Student: The target is a putative transcriptional regulator from Pulicidae: MFLNTIILNSTKNRNIQINNLTKTLFHTGTTNYAGHSKWQNIRHIKALMDTQRSDLFTKLSRQIRLAIVEGGGTDPKMNSQLTNIIEHALSKNMPKATVNKILMNYHVKAPMKQGVIELKMIKRNIFILLTVVTDNLSRTKGEVNYIVKKSKLVTFDMCKHMFREKGLITTKLIEGQTFAKVLKDAIEVGAEEVDLVADNEDYIQFQTNPLYLDSVKKSLDSKGYLIDHYEKVFSPLISAQLPASDKEEYEALKKKFLSVDGIEEVHDNIEIIENI

The starting minibinder is: MKRNPSNAFKVAKALEKLYKAGKIPEESLDEMMEIVGEAGFAPRDLTEEEIEEVIEELMEEVEEE

Predicted starting complex, target first:
């Protein structure tokens, strides 16, 4: 009886026995699952948090210029994409004067373009996706290829199929907020997933369709959630392991890519494992 | 018992779908959502069949009240 039943505790002193759920809810025999997270992009979010402020503003400036081209103008009332990216930039403490300077000095002659550069590590199932926003795609690709030629990477034209673009919103759990309420709110705002940050259970992460990131964020904000950050991310569909001993070399390689003008972010499917 | 938010959310979405299809009343949905919000789900992903089993057990528990 005690092994066939998971007892659900409630603040109303209900003990609900769900007999068939012991097989699906109860996990026996392995502690190795305790550190594992289904959210493969948690490492990516931590890397974004480590981005220096000045480097962040350079990326946001490119995104504003891209939104002007894609949205067809500098008038925020006529260009919702531009309005959304300006709001995002201001939320990251970009000065209003900097934003205004970008809008006032915009020229259409060399419009920003977006793209991706797809790479794979030789001899590993490690995929690397570089997001690109640049006014000269051929130059940016050439600079990346120079780095690739000196590394154990190759171009891999199916890399983006190993990722799914998602919106990610991280919120802080408010005292007195029940998880039942969080689940109801997540459904109402149209979130695709809800999870906890693996290292800190005080935070709730919502995944969204990337096209609805801003609307879901606004809906969560109006419901009283404390938004910590929100970003569009590439979530890997499969993960691959990299020994911790190779971490420093890989981080140095990412820094080289990020130093190339027009490279926005480095996405990968890497899970670091500790050497024992 | 630890929470698994991803599994809890999968069950919650399935319950909401059943509610919108008229297969469960609103008061039962609210009670089931409270149970799901406090449940300790396994850390592994539930299959669609296992999610259906969870829903059947929830319906039985609510109807017994």
């Amino acid at each position: 009886m005690f092994l066939n039943t998971i007892i659900l505790n409630s603040t109303k002193n209900r003990n609900i026995q769900i007999n068939n759920l012991t097989k699906t809810l109860f996990h026996t025999g392995t502690t190795n699952y305790a550190g594992h997270s289904k959210w493969q992009n948690i490492r990516h979010i931590k890397a974004l948090m480590d981005t220096q402020r000045s480097d962040l503003f350079t990326k946001l400036s490119r995104q504003i210029r891209l939104a002007i081209v894609e949205g067809g103008g500098t008038d925020p009332k006529m260009n919702s994409q531009l309005t959304n990216i300006i709001e995002h930039a201001l939320s990251k403490n970009m000065p209003k004067a900097t934003v205004n300077k970008i809008l006032m000095n915009y020229h259409v002659k060399a419009p920003m373009k977006q793209g991706v550069i797809e790479l794979k590590m030789i001899k590993r199932n490690i995929f690397i996706l570089l997001t690109v926003v640049t006014d000269n795609l051929s130059r940016t690709k050439g600079e990346v290829n120079y780095i690739v030629k000196k590394s154990k990477l190759v171009t891999f034209d199916m890399c983006k199929h190993m990722f799914r673009e998602k919106g990610l919103i991280t919120t802080k759990l408010i005292e007195g907020q029940t998880f039942a309420k969080v689940l109801k709110d997540a459904i109402e705002v149209g979130a695709e997933e809800v999870d906890l940050v693996a290292d800190n259970e005080d935070y709730i992460q919502f995944q969204t369709n990337p096209l609805y990131l801003d609307s879901v964020k606004k809906s969560l904000d109006s419901k009283g959630y404390l938004i910590d950050h929100y970003e569009k991310v590439f979530s890997p569909l499969i993960s691959a392991q990299l020994p911790a001993s190779d971490k420093e070399e890989y981080e140095a390689l990412k820094k080289k890519f990020l130093s190339v003008d027009g490279i926005e972010e480095v996405h990968d499917n890497i899970e670091i494992i500790e050497n024992i | 018992m630890k929470r698994n938010p991803s599994n809890a959310f999968k069950v919650a979405k399935a319950l909401e779908k059943l509610y919108k299809a008229g297969k469960i009343p609103e008061e039962s949905l609210d009670e089931m959502m409270e149970i799901v919000g406090e449940a300790g789900f396994a850390p592994r992903d539930l299959t669609e069949e296992e999610i259906e089993e969870v829903i059947e057990e929830l319906m039985e528990e609510v109807e017994e009240e």

Tutor: All structures and binding effects here are computed, so they are plausible estimates rather than measurements.

Student: What happens with the binder changes R3→F/K10→R/E31→K/E56→R?

Tutor: R3 grazes target F179, K10 lies near the like-charged target K38, E31 forms a salt bridge with target R14, and E56 has no lasting contact. Computed binding goes down sharply. No reliable pose emerges, though reversing the charge beside R14 may contribute.

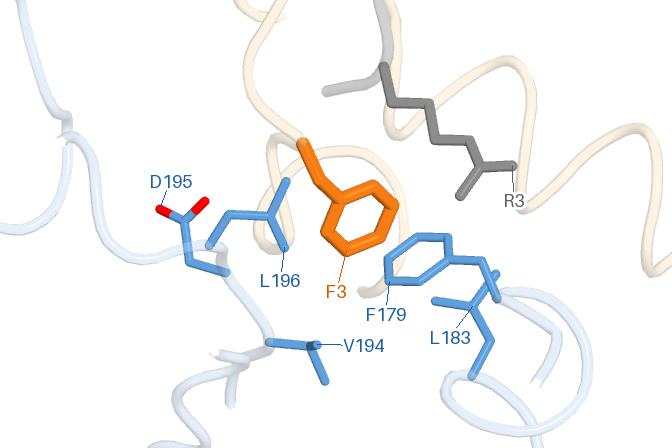
R3→F overlaid on the earlier pose, with the old side chain gray, the new one orange, and target F179, L183 and V194–L196 blue. In every panel, a dashed line is a polar contact in that particular model; only those that persist from model to model count as bonds in the text.

Student: Back on the starting design, what about E38→T/V54→R/E57→I?

Tutor: E38 in helix 2 rests against target S10. In helix 3, E57 brushes target N19 and V54 has no steady partner. This candidate comes out far behind in the prediction, with no dependable pose. Arginine replacing a hydrophobic valine might disturb the binder's fold.

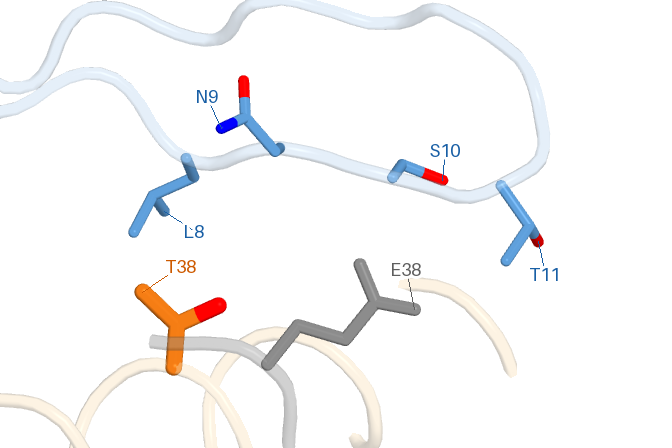
E38→T overlaid on the earlier pose, near target L8–T11.

Student: And F9→I/D45→Q?

Tutor: F9 in helix 1 nestles among target L183, A186, I187 and A191–V194, while loop residue D45 holds no contact. The pair is predicted to be very damaging. The binder cannot be placed confidently, probably because isoleucine cannot fill the ring's space.

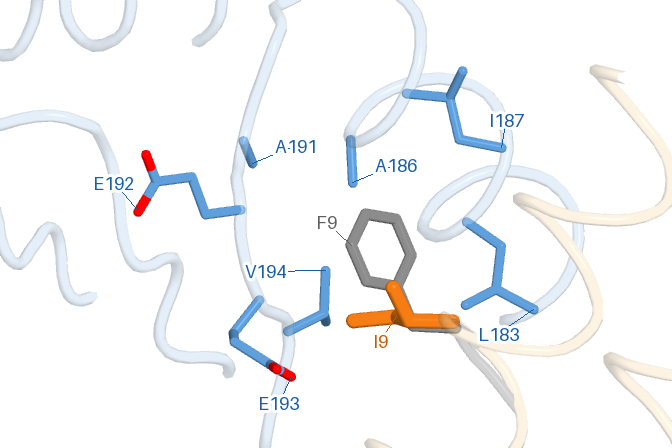
F9→I overlaid on the earlier pose, among target L183, A186, I187 and A191–V194.

Student: How does E16→Y/A39→M/D45→P fare?

Tutor: E16 in helix 1 leans on target I187, and the two loop residues lack steady contacts. Computed binding goes up, making this the current lead. In a shifted pose, Y16 covers target K184, I187 and E188, M39 grazes target T22, and P45 stays free. The broader aromatic surface may help, although no change is isolated.

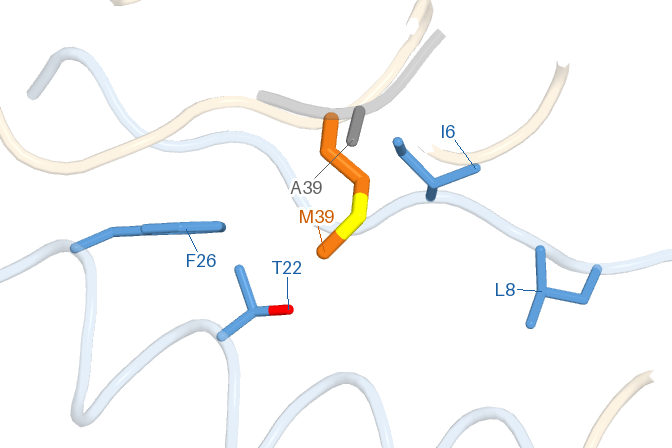
A39→M with target I6, L8, T22 and F26.

Student: What does M1→Q/E57→F do to that lead?

Tutor: M1 has a backbone hydrogen bond with target E201, and E57 now lies against target I18 and L21. The candidate comes out behind in the prediction. Neither replacement holds a contact, and binder F9 loses target A191, which together may explain the drop.

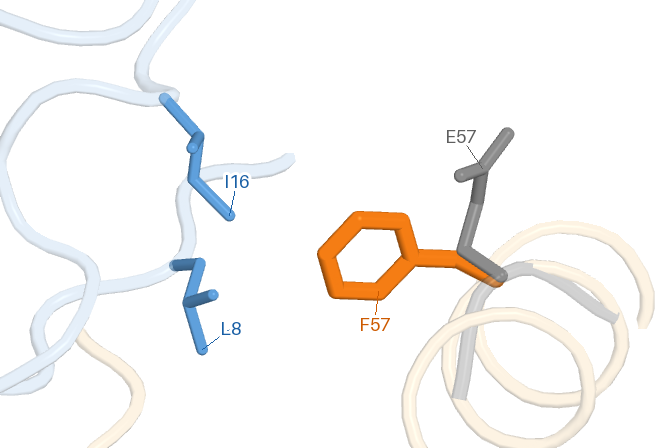
E57→F near target L8 and I16, with the old binder overlaid on the new pose.

Student: And E61→L/E65→Q?

Tutor: Near the binder's C-terminus, E61 skims target L8 and E65 has no stable partner. Computed binding stays about level, so the lead stands. L61 meets target I16 and I18, and Q65 hydrogen-bonds to target R14, but binder A42 loses target F26. Gains and losses may cancel.

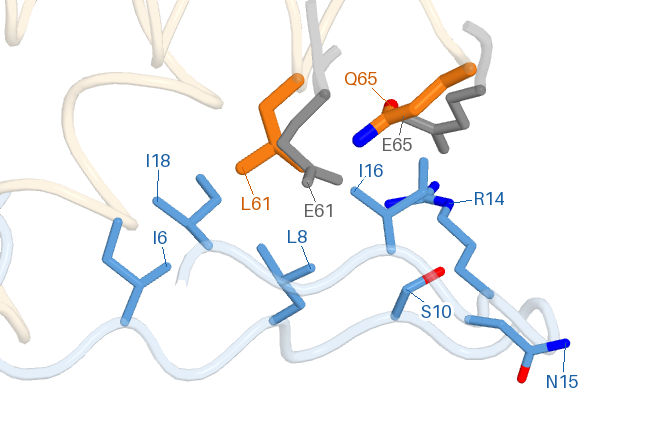
E61→L/E65→Q with target L8, R14, I16 and I18.

Student: What about A42→E/E53→D/E64→D?

Tutor: Loop residue A42 sits against target F26. In helix 3, E53 brushes target L25 and E64 is unengaged. The changes are predicted to be tolerated, without displacing the lead. E42 keeps F26 and adds packing and a hydrogen bond with target H27, while neither aspartate engages. The extra contacts bring no evident benefit.

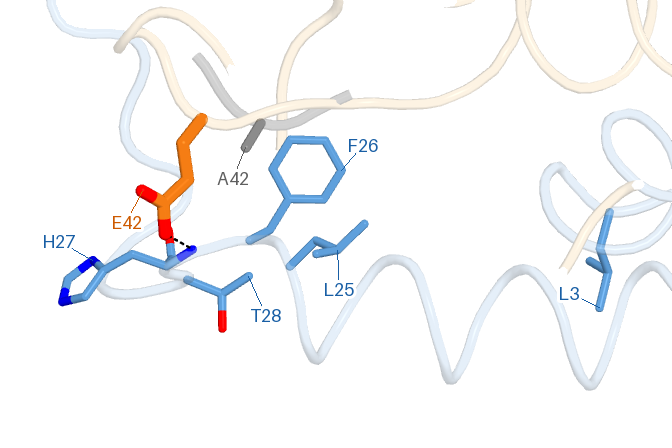
A42→E with target L3 and L25–T28.

Student: How about P5→L/M33→V?

Tutor: P5 in helix 1 contacts target F179, D195 and L196, and M33 in helix 2 grazes target A180 and I187. This candidate comes out ahead in the prediction and becomes the current lead. L5 keeps proline's partners and adds target L183 and V194, V33 lightly meets target A180 and L183, and binder S6 gains a backbone hydrogen bond with target D195. Leucine plausibly fills this hydrophobic patch better, though either change could contribute.

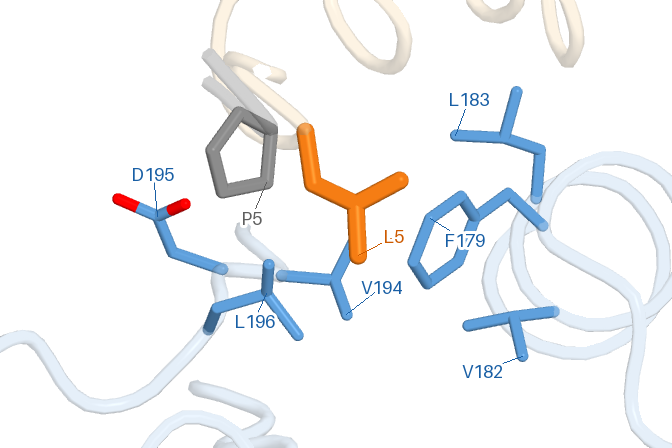
P5→L with target F179, V182, L183 and V194–L196.

Student: What follows from R3→L/E34→D/E61→H?

Tutor: R3 rests on target F179, E34 skims target K12 and A180, and E61 lies against target I16. Computed binding hardly moves, and the lead stays. L3 retains F179, D34 forms a salt bridge with target K184, and H61 disengages. Leucine may simply stand in for arginine's hydrocarbon stem.

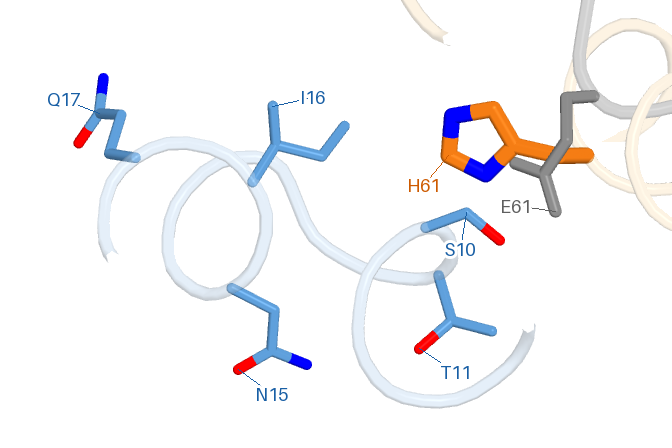
E61→H with target S10, T11 and N15–Q17.

Student: And K13→R/L29→Y/E31→K/G40→L?

Tutor: K13 in helix 1 contacts target I187 and hydrogen-bonds to the backbone of target E192. L29 and E31 in helix 2 have no steady partners, and loop residue G40 grazes target L25. The set is predicted to be advantageous, so all four changes enter the lead. R13 keeps only I187, Y29 brushes target K184 and I187, L40 skims target N15, and K31 stays free. The gain may come from the shifted pose, where binder R3, V33 and I35 pick up target L196, L183 and L8, respectively.

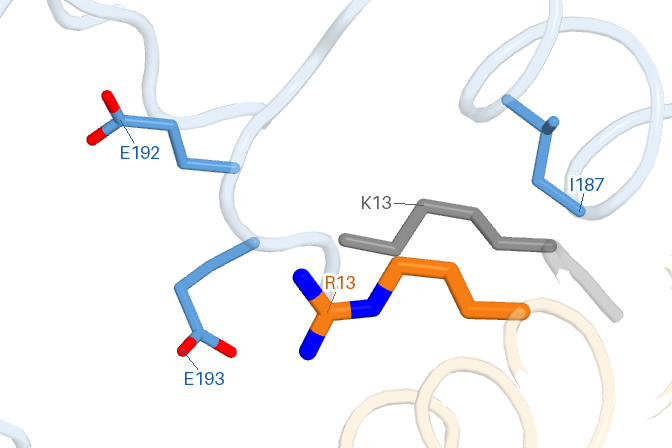
K13→R with target I187, E192 and E193.

Student: What does V33→A/R44→Q do?

Tutor: V33 now fits against target A180, L183 and K184, and loop residue R44 against target T30. Computed binding goes down steeply. Both positions lose their contacts, and the salt bridge from binder D30 to target K184 breaks. Alanine is probably too short to reach the target helix, but losing R44 could matter too.

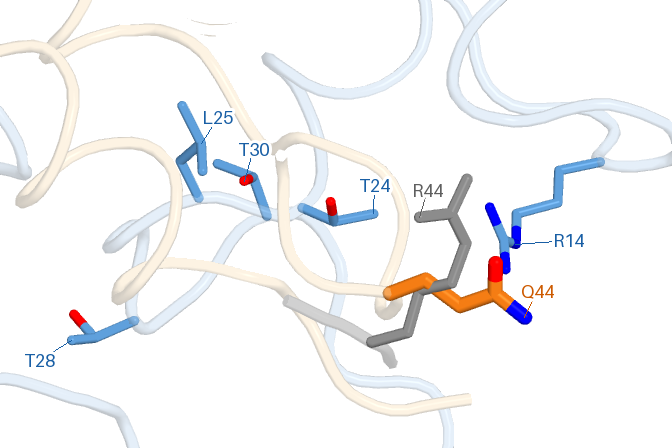
R44→Q with target R14, T24, L25, T28 and T30.

Student: On the same lead, what about R3→F/R44→Y?

Tutor: R3 lies across target F179 and L196, and R44 meets target T30. The prediction puts this candidate far behind. Neither ring finds a lasting contact, and binder S6 loses its hydrogen bond with target D195. Since leucine appears tolerated at position 3, shape may matter more there than charge, though phenylalanine is never tried alone.

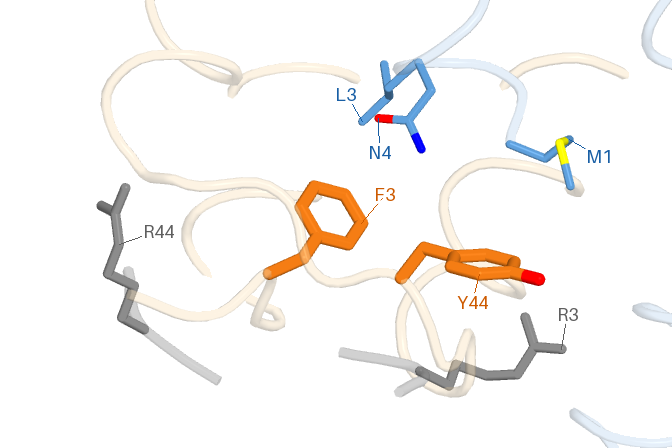
R3→F/R44→Y with target M1, L3 and N4, the old binder overlaid on the new pose.

Student: And A8→E/F41→L/E53→D?

Tutor: A8 in helix 1 sits on target L183, while F41 and E53 graze target L25 and L3, respectively. The combination is predicted to be strongly damaging. E8 and D53 hold no contact, L41 meets target T22, and binder L5 loses L183. A carboxylate facing that hydrophobic residue is the likeliest culprit, especially as E53→D also occurs in a tolerated candidate.

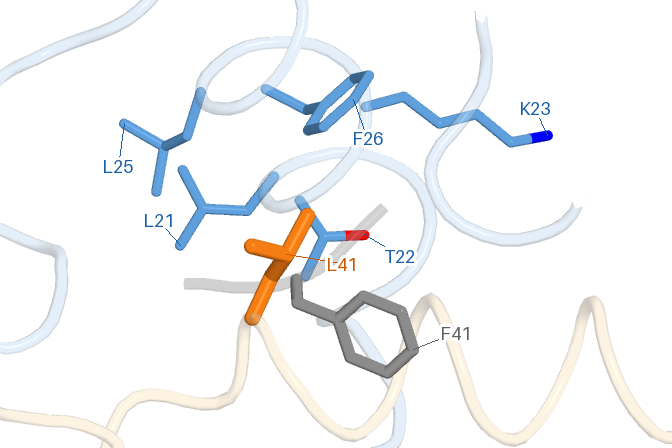
F41→L with target L21–K23, L25 and F26.

Student: How does S6→D/L58→F turn out?

Tutor: S6 in helix 1 makes backbone hydrogen bonds with target V194 and D195, whereas L58 in helix 3 lacks a regular partner. Computed binding goes far down, leaving no trustworthy pose. Aspartate may be repelled by target E193 and D195, or the larger F58 may strain the binder's fold.

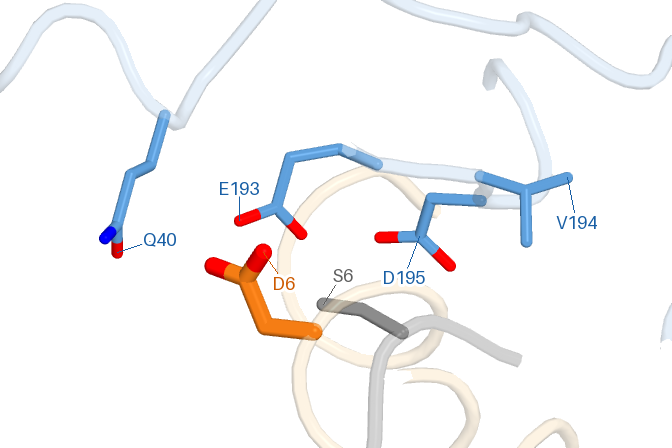
S6→D overlaid on the earlier pose, near target Q40 and E193–D195.

Student: What about R13→K/L40→K/F41→H?

Tutor: R13 leans on target I187, while L40 and F41 brush target N15 and L25, respectively. The candidate comes out about even in the prediction and is not kept. K13 holds I187 and regains the hydrogen bond to target E192, K40 and H41 make only glancing contacts, and binder L5 loses target V194. Either basic residue seems acceptable at position 13.

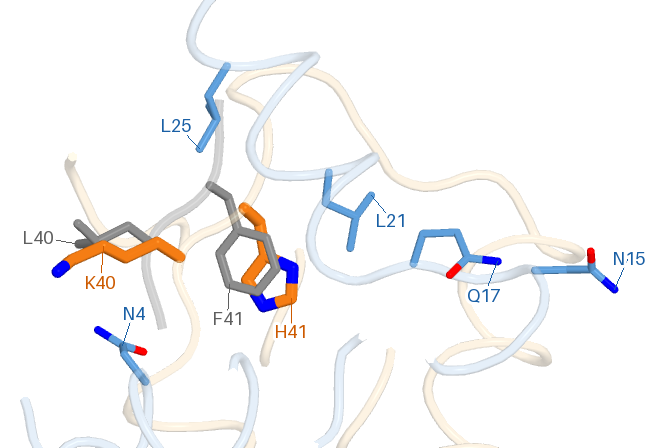
L40→K/F41→H with target N4, N15, Q17, L21 and L25.

Student: Which design is best overall?

Tutor: The current lead, carrying P5→L/K13→R/E16→Y/L29→Y/E31→K/M33→V/A39→M/G40→L/D45→P, comes out far ahead of the start in the prediction, with a confidently modelled interface. Its sequence is: MKRNLSNAFKVARALYKLYKAGKIPEESYDKMVEIVGEMLFAPRPLTEEEIEEVIEELMEEVEEE

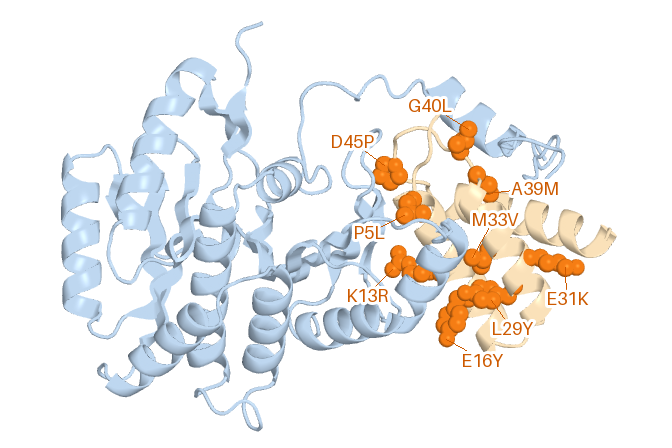
The final complex, with the target pale blue, the binder pale orange, and side chains that differ from the start as orange spheres.

Student: So what does this target want from a binder?

Tutor: The predictions favor covering the hydrophobic patch formed by target F179, L183, I187 and V194. Binder helix 1 does most of this, with leucine at 5, phenylalanine at 9, small alanines at 8 and 12, a long basic residue at 13 and tyrosine at 16, while S6 makes backbone hydrogen bonds with the target strand. Helix 2 adds valine at 33 and a salt bridge from D30 to target K184, and the arginines at 3 and 44 contribute packing.

Because the changes come in groups, the warnings are inferences. The predictions disfavor acidic residues at binder positions 6 and 8, shrinking F9 or V33, phenylalanine at 3, and replacing R44. Extra contacts from positions 42, 61 and 65 bring no clear computed gain.